# Side-chain edits in a minibinder against a DUF6979 family protein

The starting design is a 92-residue helical minibinder, modelled with its second helix lying across a DUF6979 family protein from Pectobacteriaceae. All structures and binding effects described here are computed, not measured.

Target sequence, possibly a single domain: MSSAKESVYGSIAIDAVKICHKEGIKPDEAWERVVAGKGKCCPRTAFFGLCEDGWVKGIQDFNYFKKRSPNKCYAVFAAKLIMKSGGDGITPNALWKVVIEGFPGEAKEHNQQMSVVLALKEYGFLNKLP

Starting binder sequence: MEELLKEFEQNDSDNPEKAEEDFRILFAIMLLLAIMLDKKGKLPKDFKEKVKKIRDDFRSNRDKILNTVESIKKHKKKVIKLLKKLVKELNK

Predicted structure:
Amino acid sequence: MSSAKESVYGSIAIDAVKICHKEGIKPDEAWERVVAGKGKCCPRTAFFGLCEDGWVKGIQDFNYFKKRSPNKCYAVFAAKLIMKSGGDGITPNALWKVVIEGFPGEAKEHNQQMSVVLALKEYGFLNKLP
Amino acid sequence: MEELLKEFEQNDSDNPEKAEEDFRILFAIMLLLAIMLDKKGKLPKDFKEKVKKIRDDFRSNRDKILNTVESIKKHKKKVIKLLKKLVKELNK
């Protein structure tokens, strides 16, 4: 069974966090180093949104976005959901379907936003915020 | 899971934003469990229909359901009631 931490953007997110921990650089710099300028916007926005709101262990919250992004909202909600419910065995696509059900309007397409969230949880990098 | 549901049941907030967040989380947990149980062939037909009814009601009446703290709490009770039954089925 493949896991989210073995996915392309799941592994990128994990590697970016490791760089932040080791070198103390900001998560946007770490992410761009790992993707070398070829990354997709949706998983990047999910990653930055989690970091911005303090959901990633060892990464200080920081204000990257001027306005709320739907992909940040989805990622943060997913993090709250899986940290409360456990989320064991859920695939990124199944999680996505559950997450978008709670939000009004046209949902963005799933381009590994949930892979990032699940990978960080599986690797032990998600905080449990109050 | 039972401990989590007790916390939601006992800790009703009068803050609209917190009440809405609590409902959205519980609603999502309900859908997540239903999907997981259905994939394993462990979701009885009557529970599947109850989950669908709550989901369809929310889709059709989202703004009304989330309009007041009282409406949010009313629908939260429906979701918790079903969630308790789903958790018992999962633990069998």
């Amino acid at each position: 069974m493949s896991s989210a931490k073995e996915s392309v953007y799941g592994s990128i997110a994990i590697d970016a966090v490791k760089i932040c921990h080791k070198e103390g650089i900001k998560p946007d710099e770490a992410w761009e180093r790992v993707v070398a300028g070829k990354g997709k916007c949706c998983p990047r926005t999910a990653f930055f949104g989690l970091c911005e709101d303090g959901w990633v262990k060892g990464i200080q919250d920081f204000n990257y976005f001027k306005k709320r992004s739907p992909n940040k909202c989805y990622a943060v909600f997913a993090a709250k959901l899986i940290m409360k419910s456990g989320g064991d065995g859920i695939t990124p696509n199944a999680l996505w379907k559950v997450v978008i059900e709670g939000f009004p309007g046209e949902a963005k397409e799933h381009n590994q936003q949930m892979s990032v969230v699940l990978a960080l949880k599986e690797y032990g990098f998600l905080n449990k915020l109050p | 899971m039972e401990e989590l549901l007790k916390e939601f049941e006992q800790n009703d907030s009068d803050n609209p934003e917190k009440a809405e967040e609590d409902f959205r989380i519980l609603f999502a947990i309900m859908l997540l469990l239903a999907i997981m149980l259905d994939k394993k062939g462990k979701l009885p037909k009557d529970f599947k229909e109850k989950v669908k009814k709550i989901r369809d009601d929310f889709r059709s009446n989202r703004d009304k359901i989330l309009n007041t703290v009282e409406s949010i709490k009313k629908h939260k009770k429906k979701v918790i009631k079903l969630l308790k039954k789903l958790v018992k089925e999962l633990n069998k």

On binder helix 2, I25, A28, I29, L31 and L32 cover a hydrophobic patch formed by target F77, L81, I90 and V98. Binder E21 pairs with target K80, R24 hydrogen-bonds to the backbone of target G102, and F27 rests against target E101. From helix 3, R55, R59 and R62 reach the target stretch from E101 to P104, while the binder's N-terminal M1 and L4 meet target S85 and K84. Each variant is compared with the working design, the best one up to that point.

## 1. E21->Q

E21->Q is predicted to destabilize the complex. On helix 2, glutamate forms a salt bridge with target K80, whereas the similarly sized but neutral glutamine only grazes it. Binder I25 also loses contact with that lysine. The missing charge is a likely cause.

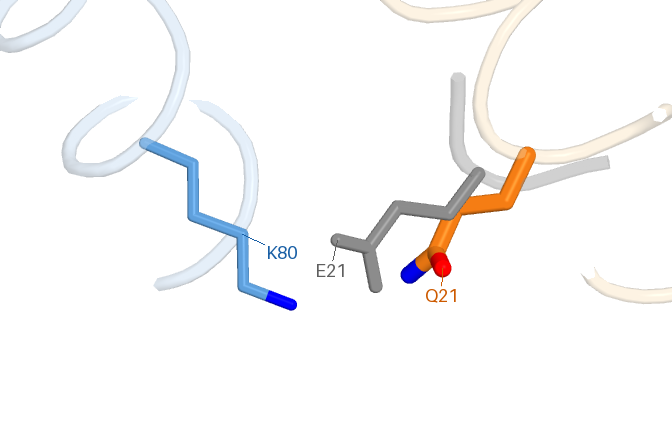
E21->Q beside target K80, with the old side chain in gray, the new one in orange and the target in blue. In every panel, a dashed line is a polar contact in that particular model; some don't hold up in repeat predictions, and the text doesn't count them.

## 2. M1->L

At the binder's N-terminus, M1->L has a destabilizing predicted effect. Methionine lies against target S85, but the shorter, branched leucine finds no lasting partner. Binder R55, R59 and R62 also lose interactions with target E101, which the local change does not readily explain.

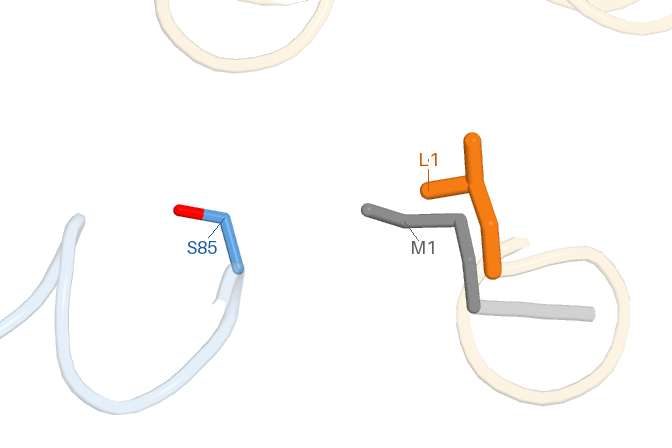
The M1->L edit next to target S85.

## 3. L32->F

The complex is predicted to be less stable with L32->F in helix 2. Leucine touches target I90 and V98, while phenylalanine keeps I90 and exchanges V98 for S85. Trading a hydrophobic neighbour for a small polar one may be unfavorable for the ring.

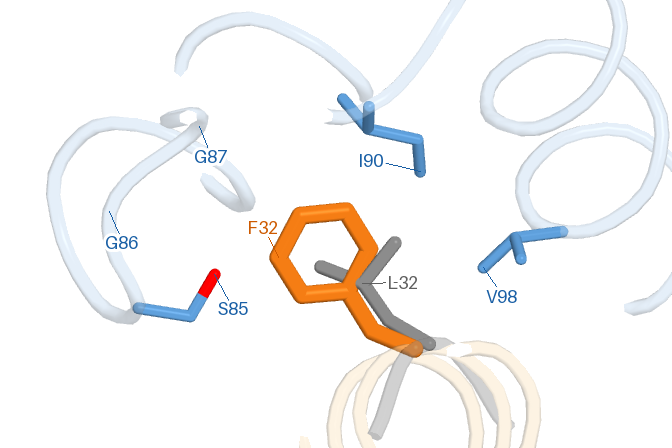
L32->F among target S85, G86, G87, I90 and V98.

## 4. E21->D

E21->D is predicted to stabilize the complex and enters the working design. Aspartate keeps the salt bridge to target K80 with a shorter side chain. Binder R24, F27 and F58 gain contacts with target F103, G102 and P104, respectively, suggesting that the binder settles more closely against this stretch.

In this model, binder L32 lies against target L81, and binder R62 engages target P104 and E106 but releases the E101 backbone.

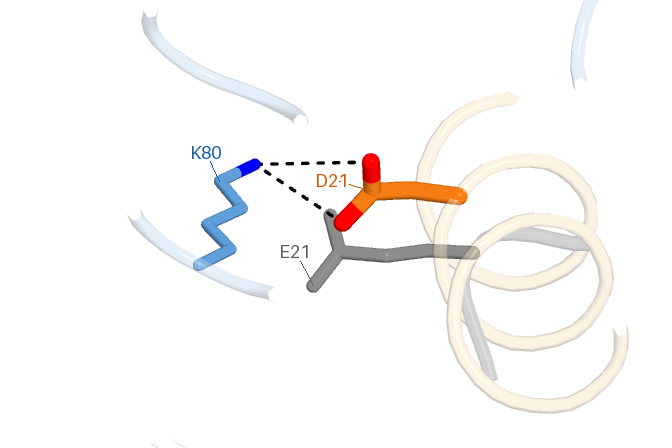
E21->D shown with target K80.

## 5. I25->V, I29->F, R62->N

Together, I25->V, I29->F and R62->N are predicted to destabilize the complex greatly. On helix 2, valine keeps target F77 but loses K80 and K84, and phenylalanine keeps target S85 but loses L81. On helix 3, asparagine gives up the arginine's hold on target P104 and E106. Every edit removes something, so the cost cannot be assigned to one.

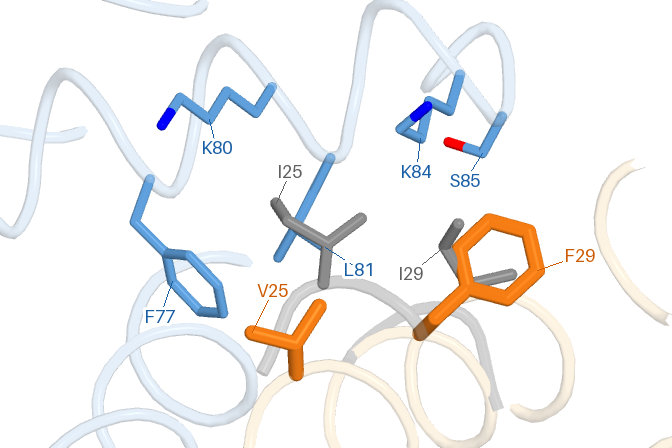
I25->V and I29->F facing target F77, K80, L81, K84 and S85.

## 6. R62->L

R62->L alone brings a large predicted destabilization. Arginine lies against target P104, hydrogen-bonds to its backbone and forms a salt bridge with target E106. Leucine keeps none of this. The target loop appears to suit a long, positively charged hydrogen-bond donor, and new bonds from binder R55 and R59 to target E101 do not compensate.

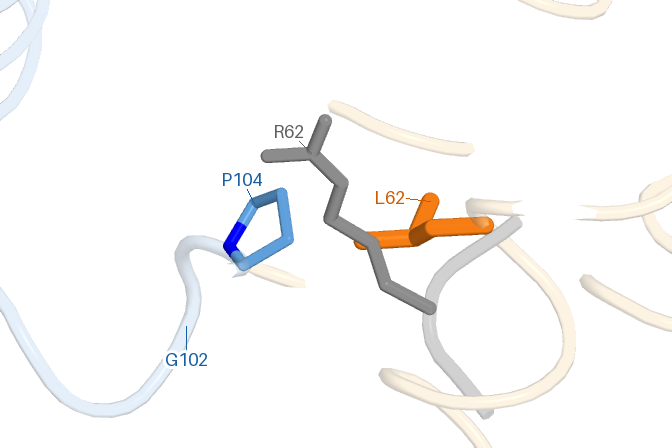
R62->L near target G102 and P104, with the old binder laid onto the new pose.

## 7. I25->Q, A28->L, R55->A

Combining I25->Q, A28->L and R55->A is expected to destabilize the complex strongly. Leucine at 28 reaches further than alanine, adding target V98 and V99. However, glutamine at 25 loses target K84 and puts a polar group beside F77, and alanine at 55 no longer reaches target E101. These losses may outweigh the added packing, though the effects are not separated.

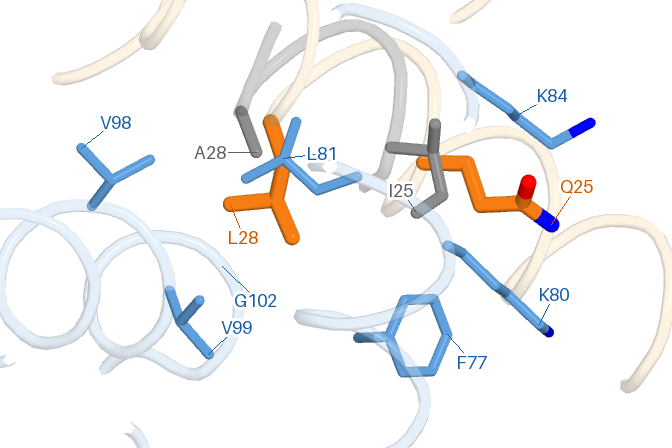
A28->L and I25->Q against target residues including F77, K80, L81, V98 and V99.

## 8. F8->M, I29->M, R62->I

With F8->M, I29->M and R62->I, predicted stability falls sharply. Position 8 on helix 1 loses only a marginal contact with target K84, and methionine at 29 retains target L81 but not S85. Isoleucine at 62 merely brushes target P104, without the hydrogen bond or the E106 salt bridge. Variant 6 suggests that losing this arginine could account for much of the drop.

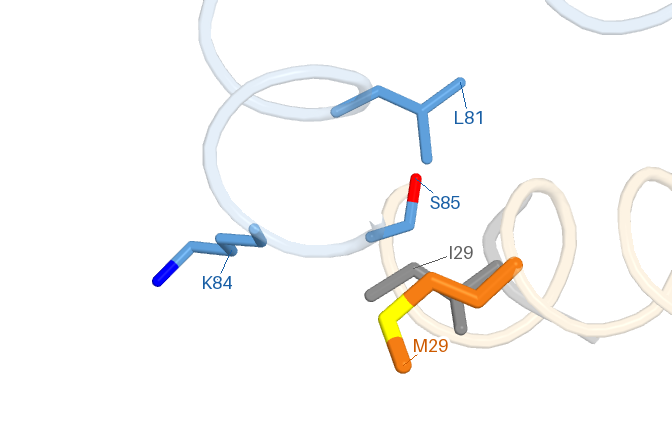
I29->M beside target L81, K84 and S85.

## 9. F8->Y, I25->T, L32->F

The variant carrying F8->Y, I25->T and L32->F is predicted to destabilize the complex severely. Tyrosine at 8 stays clear of the target. The small, polar threonine at 25 hardly reaches target F77 and loses K80 and K84, while phenylalanine at 32 leaves target L81 for S85, I90, L95 and V98. Binder F27 and F58 both lose target G102, so the ring's new contacts may come at the expense of the wider fit.

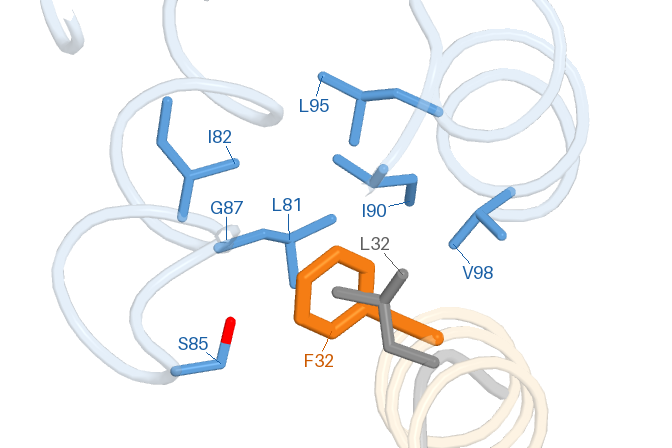
L32->F surrounded by target residues including L81, S85, I90, L95 and V98.

## 10. R24->D, L32->I, F58->H

R24->D, L32->I and F58->H are predicted to destabilize the complex greatly. The variant cannot be placed reliably on the target, so its contacts are unknown. In the working design, R24 engages target F77, F103 and the G102 backbone, L32 meets target L81, and F58 covers target G102 and P104. An aspartate side chain cannot donate arginine's hydrogen bond, which is one possible contributor.

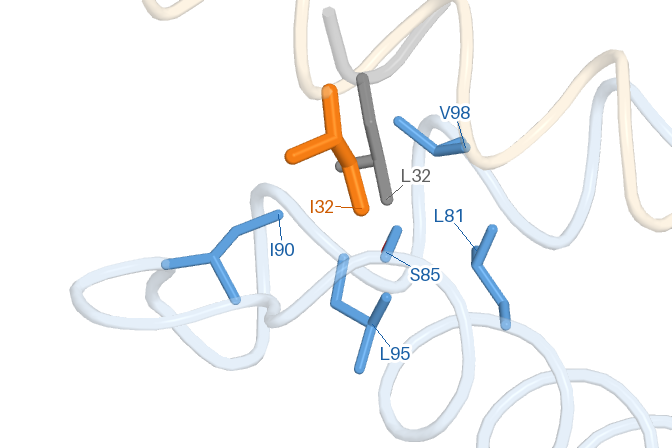
L32->I near target L81, S85, I90, L95 and V98, with the variant laid onto the earlier design's pose.

## 11. L32->Y

A large destabilization is predicted for L32->Y. Tyrosine leaves target L81 to contact I82, S85, I90 and L95, and it hydrogen-bonds to the G87 backbone. Meanwhile, binder R24, I25 and F27 lose target F77, K80 and G102, respectively. The bulky ring may gain its local fit by disturbing the rest of helix 2.

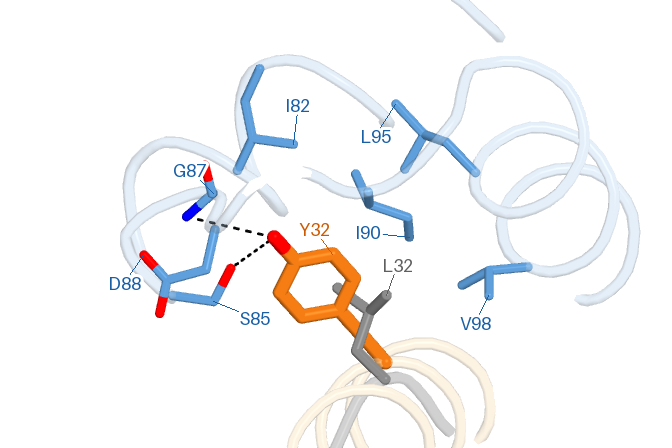
L32->Y with target residues including I82, S85, G87, I90 and L95.

## 12. L4->S, D21->L, R62->L

The complex is predicted to be far less stable with L4->S, D21->L and R62->L. Serine replaces packing against target K84 with a hydrogen bond to its backbone. Leucine at 21 touches target F77 but cannot form the K80 salt bridge, and leucine at 62 again lets go of the target loop. R62->L is costly by itself, so little can be concluded about the other edits.

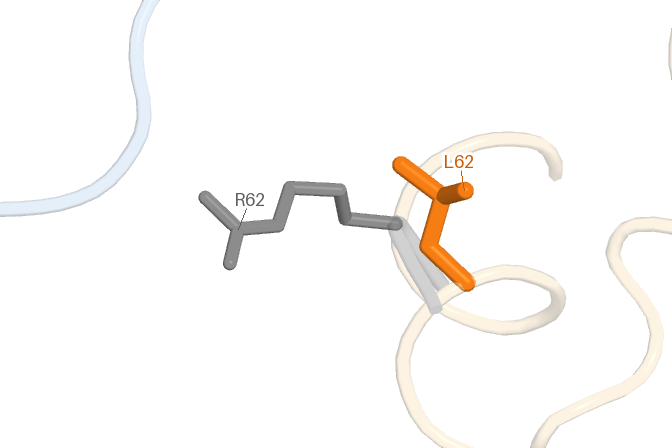
R62->L with the old binder laid onto the new pose and no target residue close enough to draw.

## 13. R59->L

On helix 3, R59->L is predicted to destabilize the complex strongly. A salt bridge with target E101 gives way to a nonpolar contact with P104. Binder F27 also loses target E101 and G102, and binder R24 loses target F103. The charge pair plausibly helps to hold this whole region in place.

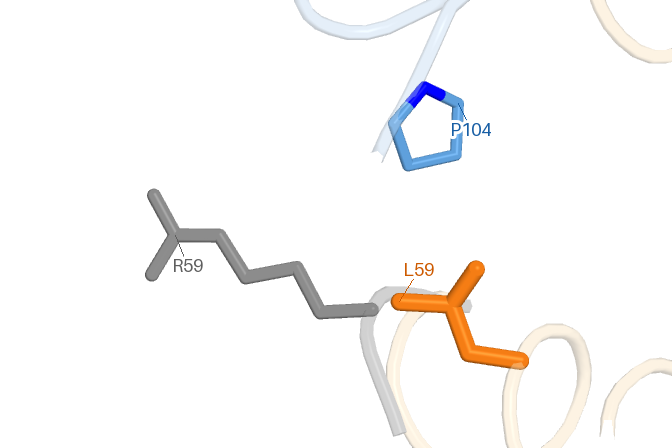
R59->L beside target P104, with the old binder laid onto the new pose.

## 14. L32->F

L32->F, now as a single edit in the D21 background, is again predicted to destabilize the complex. The ring contacts target S85, G86 and I90 in place of L81, with no other contact changes. As in variant 3, it seems to turn from a hydrophobic helix residue toward the target's adjoining loop.

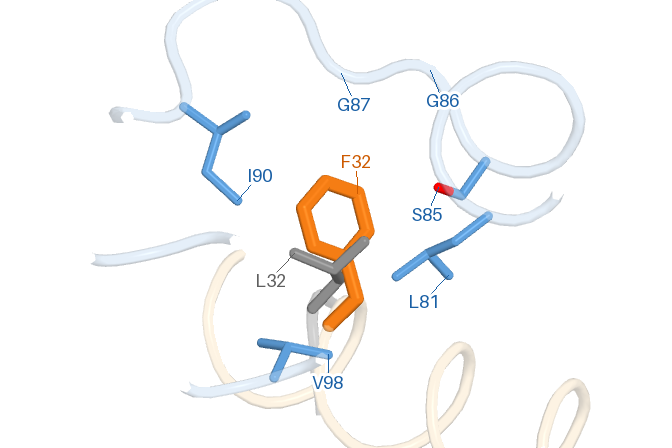
L32->F amid target L81, S85, G86, G87, I90 and V98.

## 15. I25->L, A28->M, K39->Q

Together, I25->L, A28->M and K39->Q are predicted to stabilize the complex, and all three helix 2 edits are carried forward. Leucine at 25 adds target L81 to F77, K80 and K84. Methionine at 28 keeps target F77 and L81 and extends to V98, V99, G102 and F103. Position 39 has no lasting target contact before or after. The flexible methionine probably fills hydrophobic space that alanine leaves empty, although this variant does not isolate its effect.

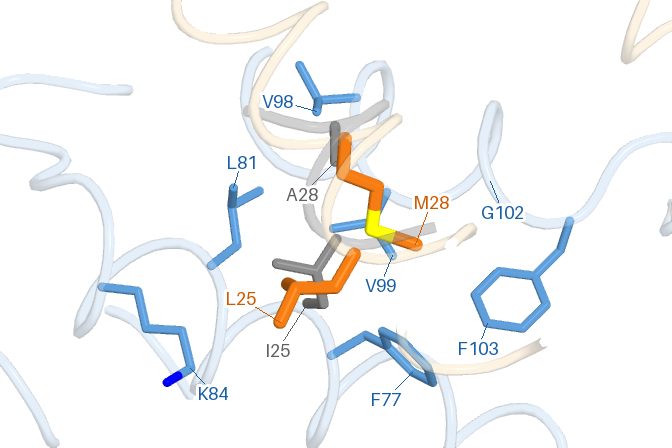
A28->M and I25->L against target F77, L81, K84, V98, V99, G102 and F103.

## 16. F27->N

Predicted stability drops steeply with F27->N. The aromatic ring on helix 2 lies over target E101 and G102, whereas the small, polar asparagine engages neither. Binder M28 and F58 lose G102 as well. Glycine leaves the target backbone exposed here, and a broad ring appears well suited to covering it.

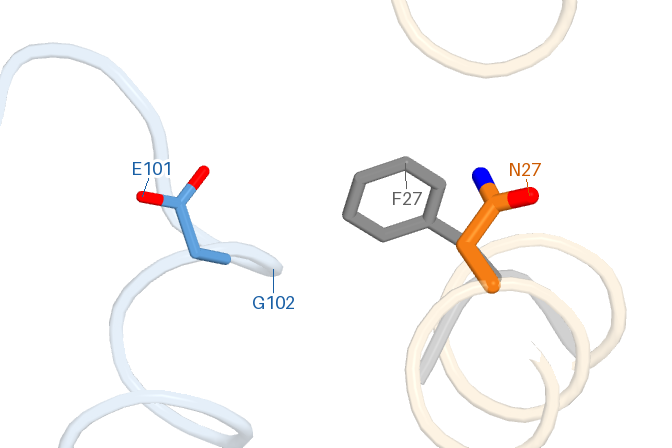
F27->N next to target E101 and G102.

## 17. M28->V

M28->V is predicted to destabilize the complex greatly. Valine still meets target F77, L81 and V98 and picks up E101, but it falls short of V99, G102 and F103. New salt bridges from binder arginines to target E101 and E106 do not offset the change. This single edit supports the inference that reach matters at position 28, though valine's lower helix propensity may also contribute.

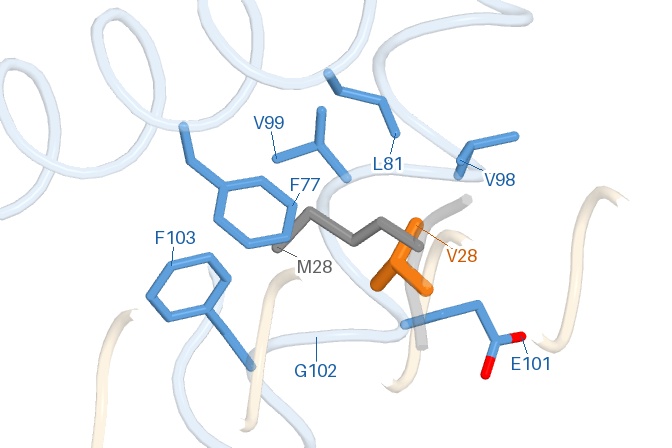
M28->V among target F77, L81, V98, V99, E101, G102 and F103.

## 18. L4->V, E7->D, L32->Y

For L4->V, E7->D and L32->Y, the prediction is a strongly destabilized complex. On helix 1, valine only skims target K84, and position 7 remains away from the interface. Tyrosine at 32 again bonds to the target G87 backbone, this time keeping L81. Binder M1 and I29 lose target S85, and F27 loses target G102. The resemblance to variant 11 points to the tyrosine as a likely contributor.

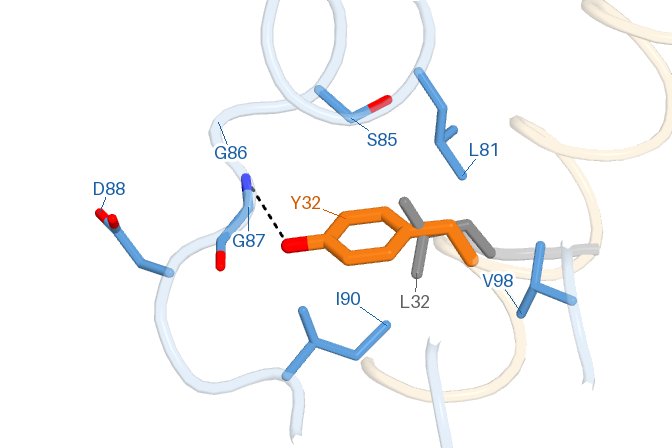
L32->Y beside target residues including L81, S85, G87 and I90.

## 19. D14->K, N15->D, L25->I

D14->K, N15->D and L25->I are predicted to leave stability essentially unchanged, and the working design is retained. Binder loop positions 14 and 15 make no persistent target contact in either form. Isoleucine at 25 keeps target F77 and K80 but loses L81 and K84. Unless the loop edits mask a cost, either isomer serves here, which hints that M28 supplies much of the gain in variant 15.

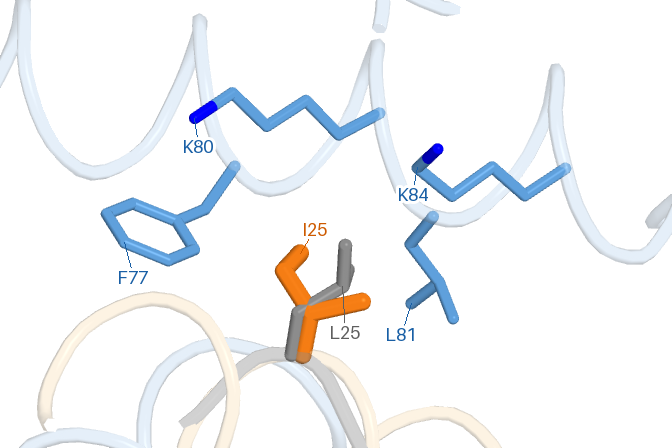
L25->I facing target F77, K80, L81 and K84.

## The final design

The best design overall is variant 15, which carries E21->D, I25->L, A28->M and K39->Q. Its complex is predicted to be far more stable than the starting one, and its interface is modelled with confidence.

Final binder sequence: MEELLKEFEQNDSDNPEKAEDDFRLLFMIMLLLAIMLDQKGKLPKDFKEKVKKIRDDFRSNRDKILNTVESIKKHKKKVIKLLKKLVKELNK

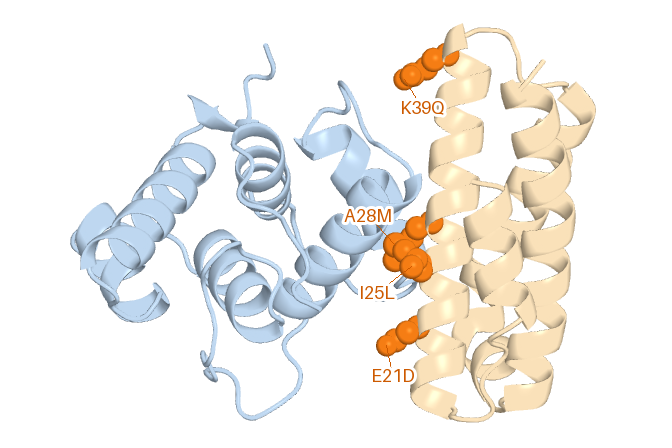
The whole final complex, with the target in pale blue, the binder in pale orange and side chains that differ from the start as orange spheres.

## What this target wants from a binder

The predictions favor a helix that fills the hydrophobic surface between target F77 and L81 on one side and V98, V99 and F103 on the other. Binder position 28 does best with a long, flexible methionine, flanked by leucine or isoleucine at 25. Isoleucine stays at 29, though its replacements appear only alongside other edits. At 32, leucine is preferred to phenylalanine or tyrosine, even where the rings touch more of the target.

Along target E101 to E106, the predictions favor aromatic cover and positive charge: binder F27 over G102, R59 paired with E101, and R62 bonded to the P104 backbone. Binder R24 and F58 also engage this stretch, but neither is tested alone. At binder position 21, near target K80, an acidic residue is favored, with aspartate ahead of glutamate. The final model shows that aspartate against target F77 without the salt bridge, so charge pairing may be only part of the reason.

The changes to avoid are aromatic bulk at binder position 32, a short branched side chain at 28, a small polar one at 27 and probably at 25, and hydrophobic replacements for the arginines at 59 and 62.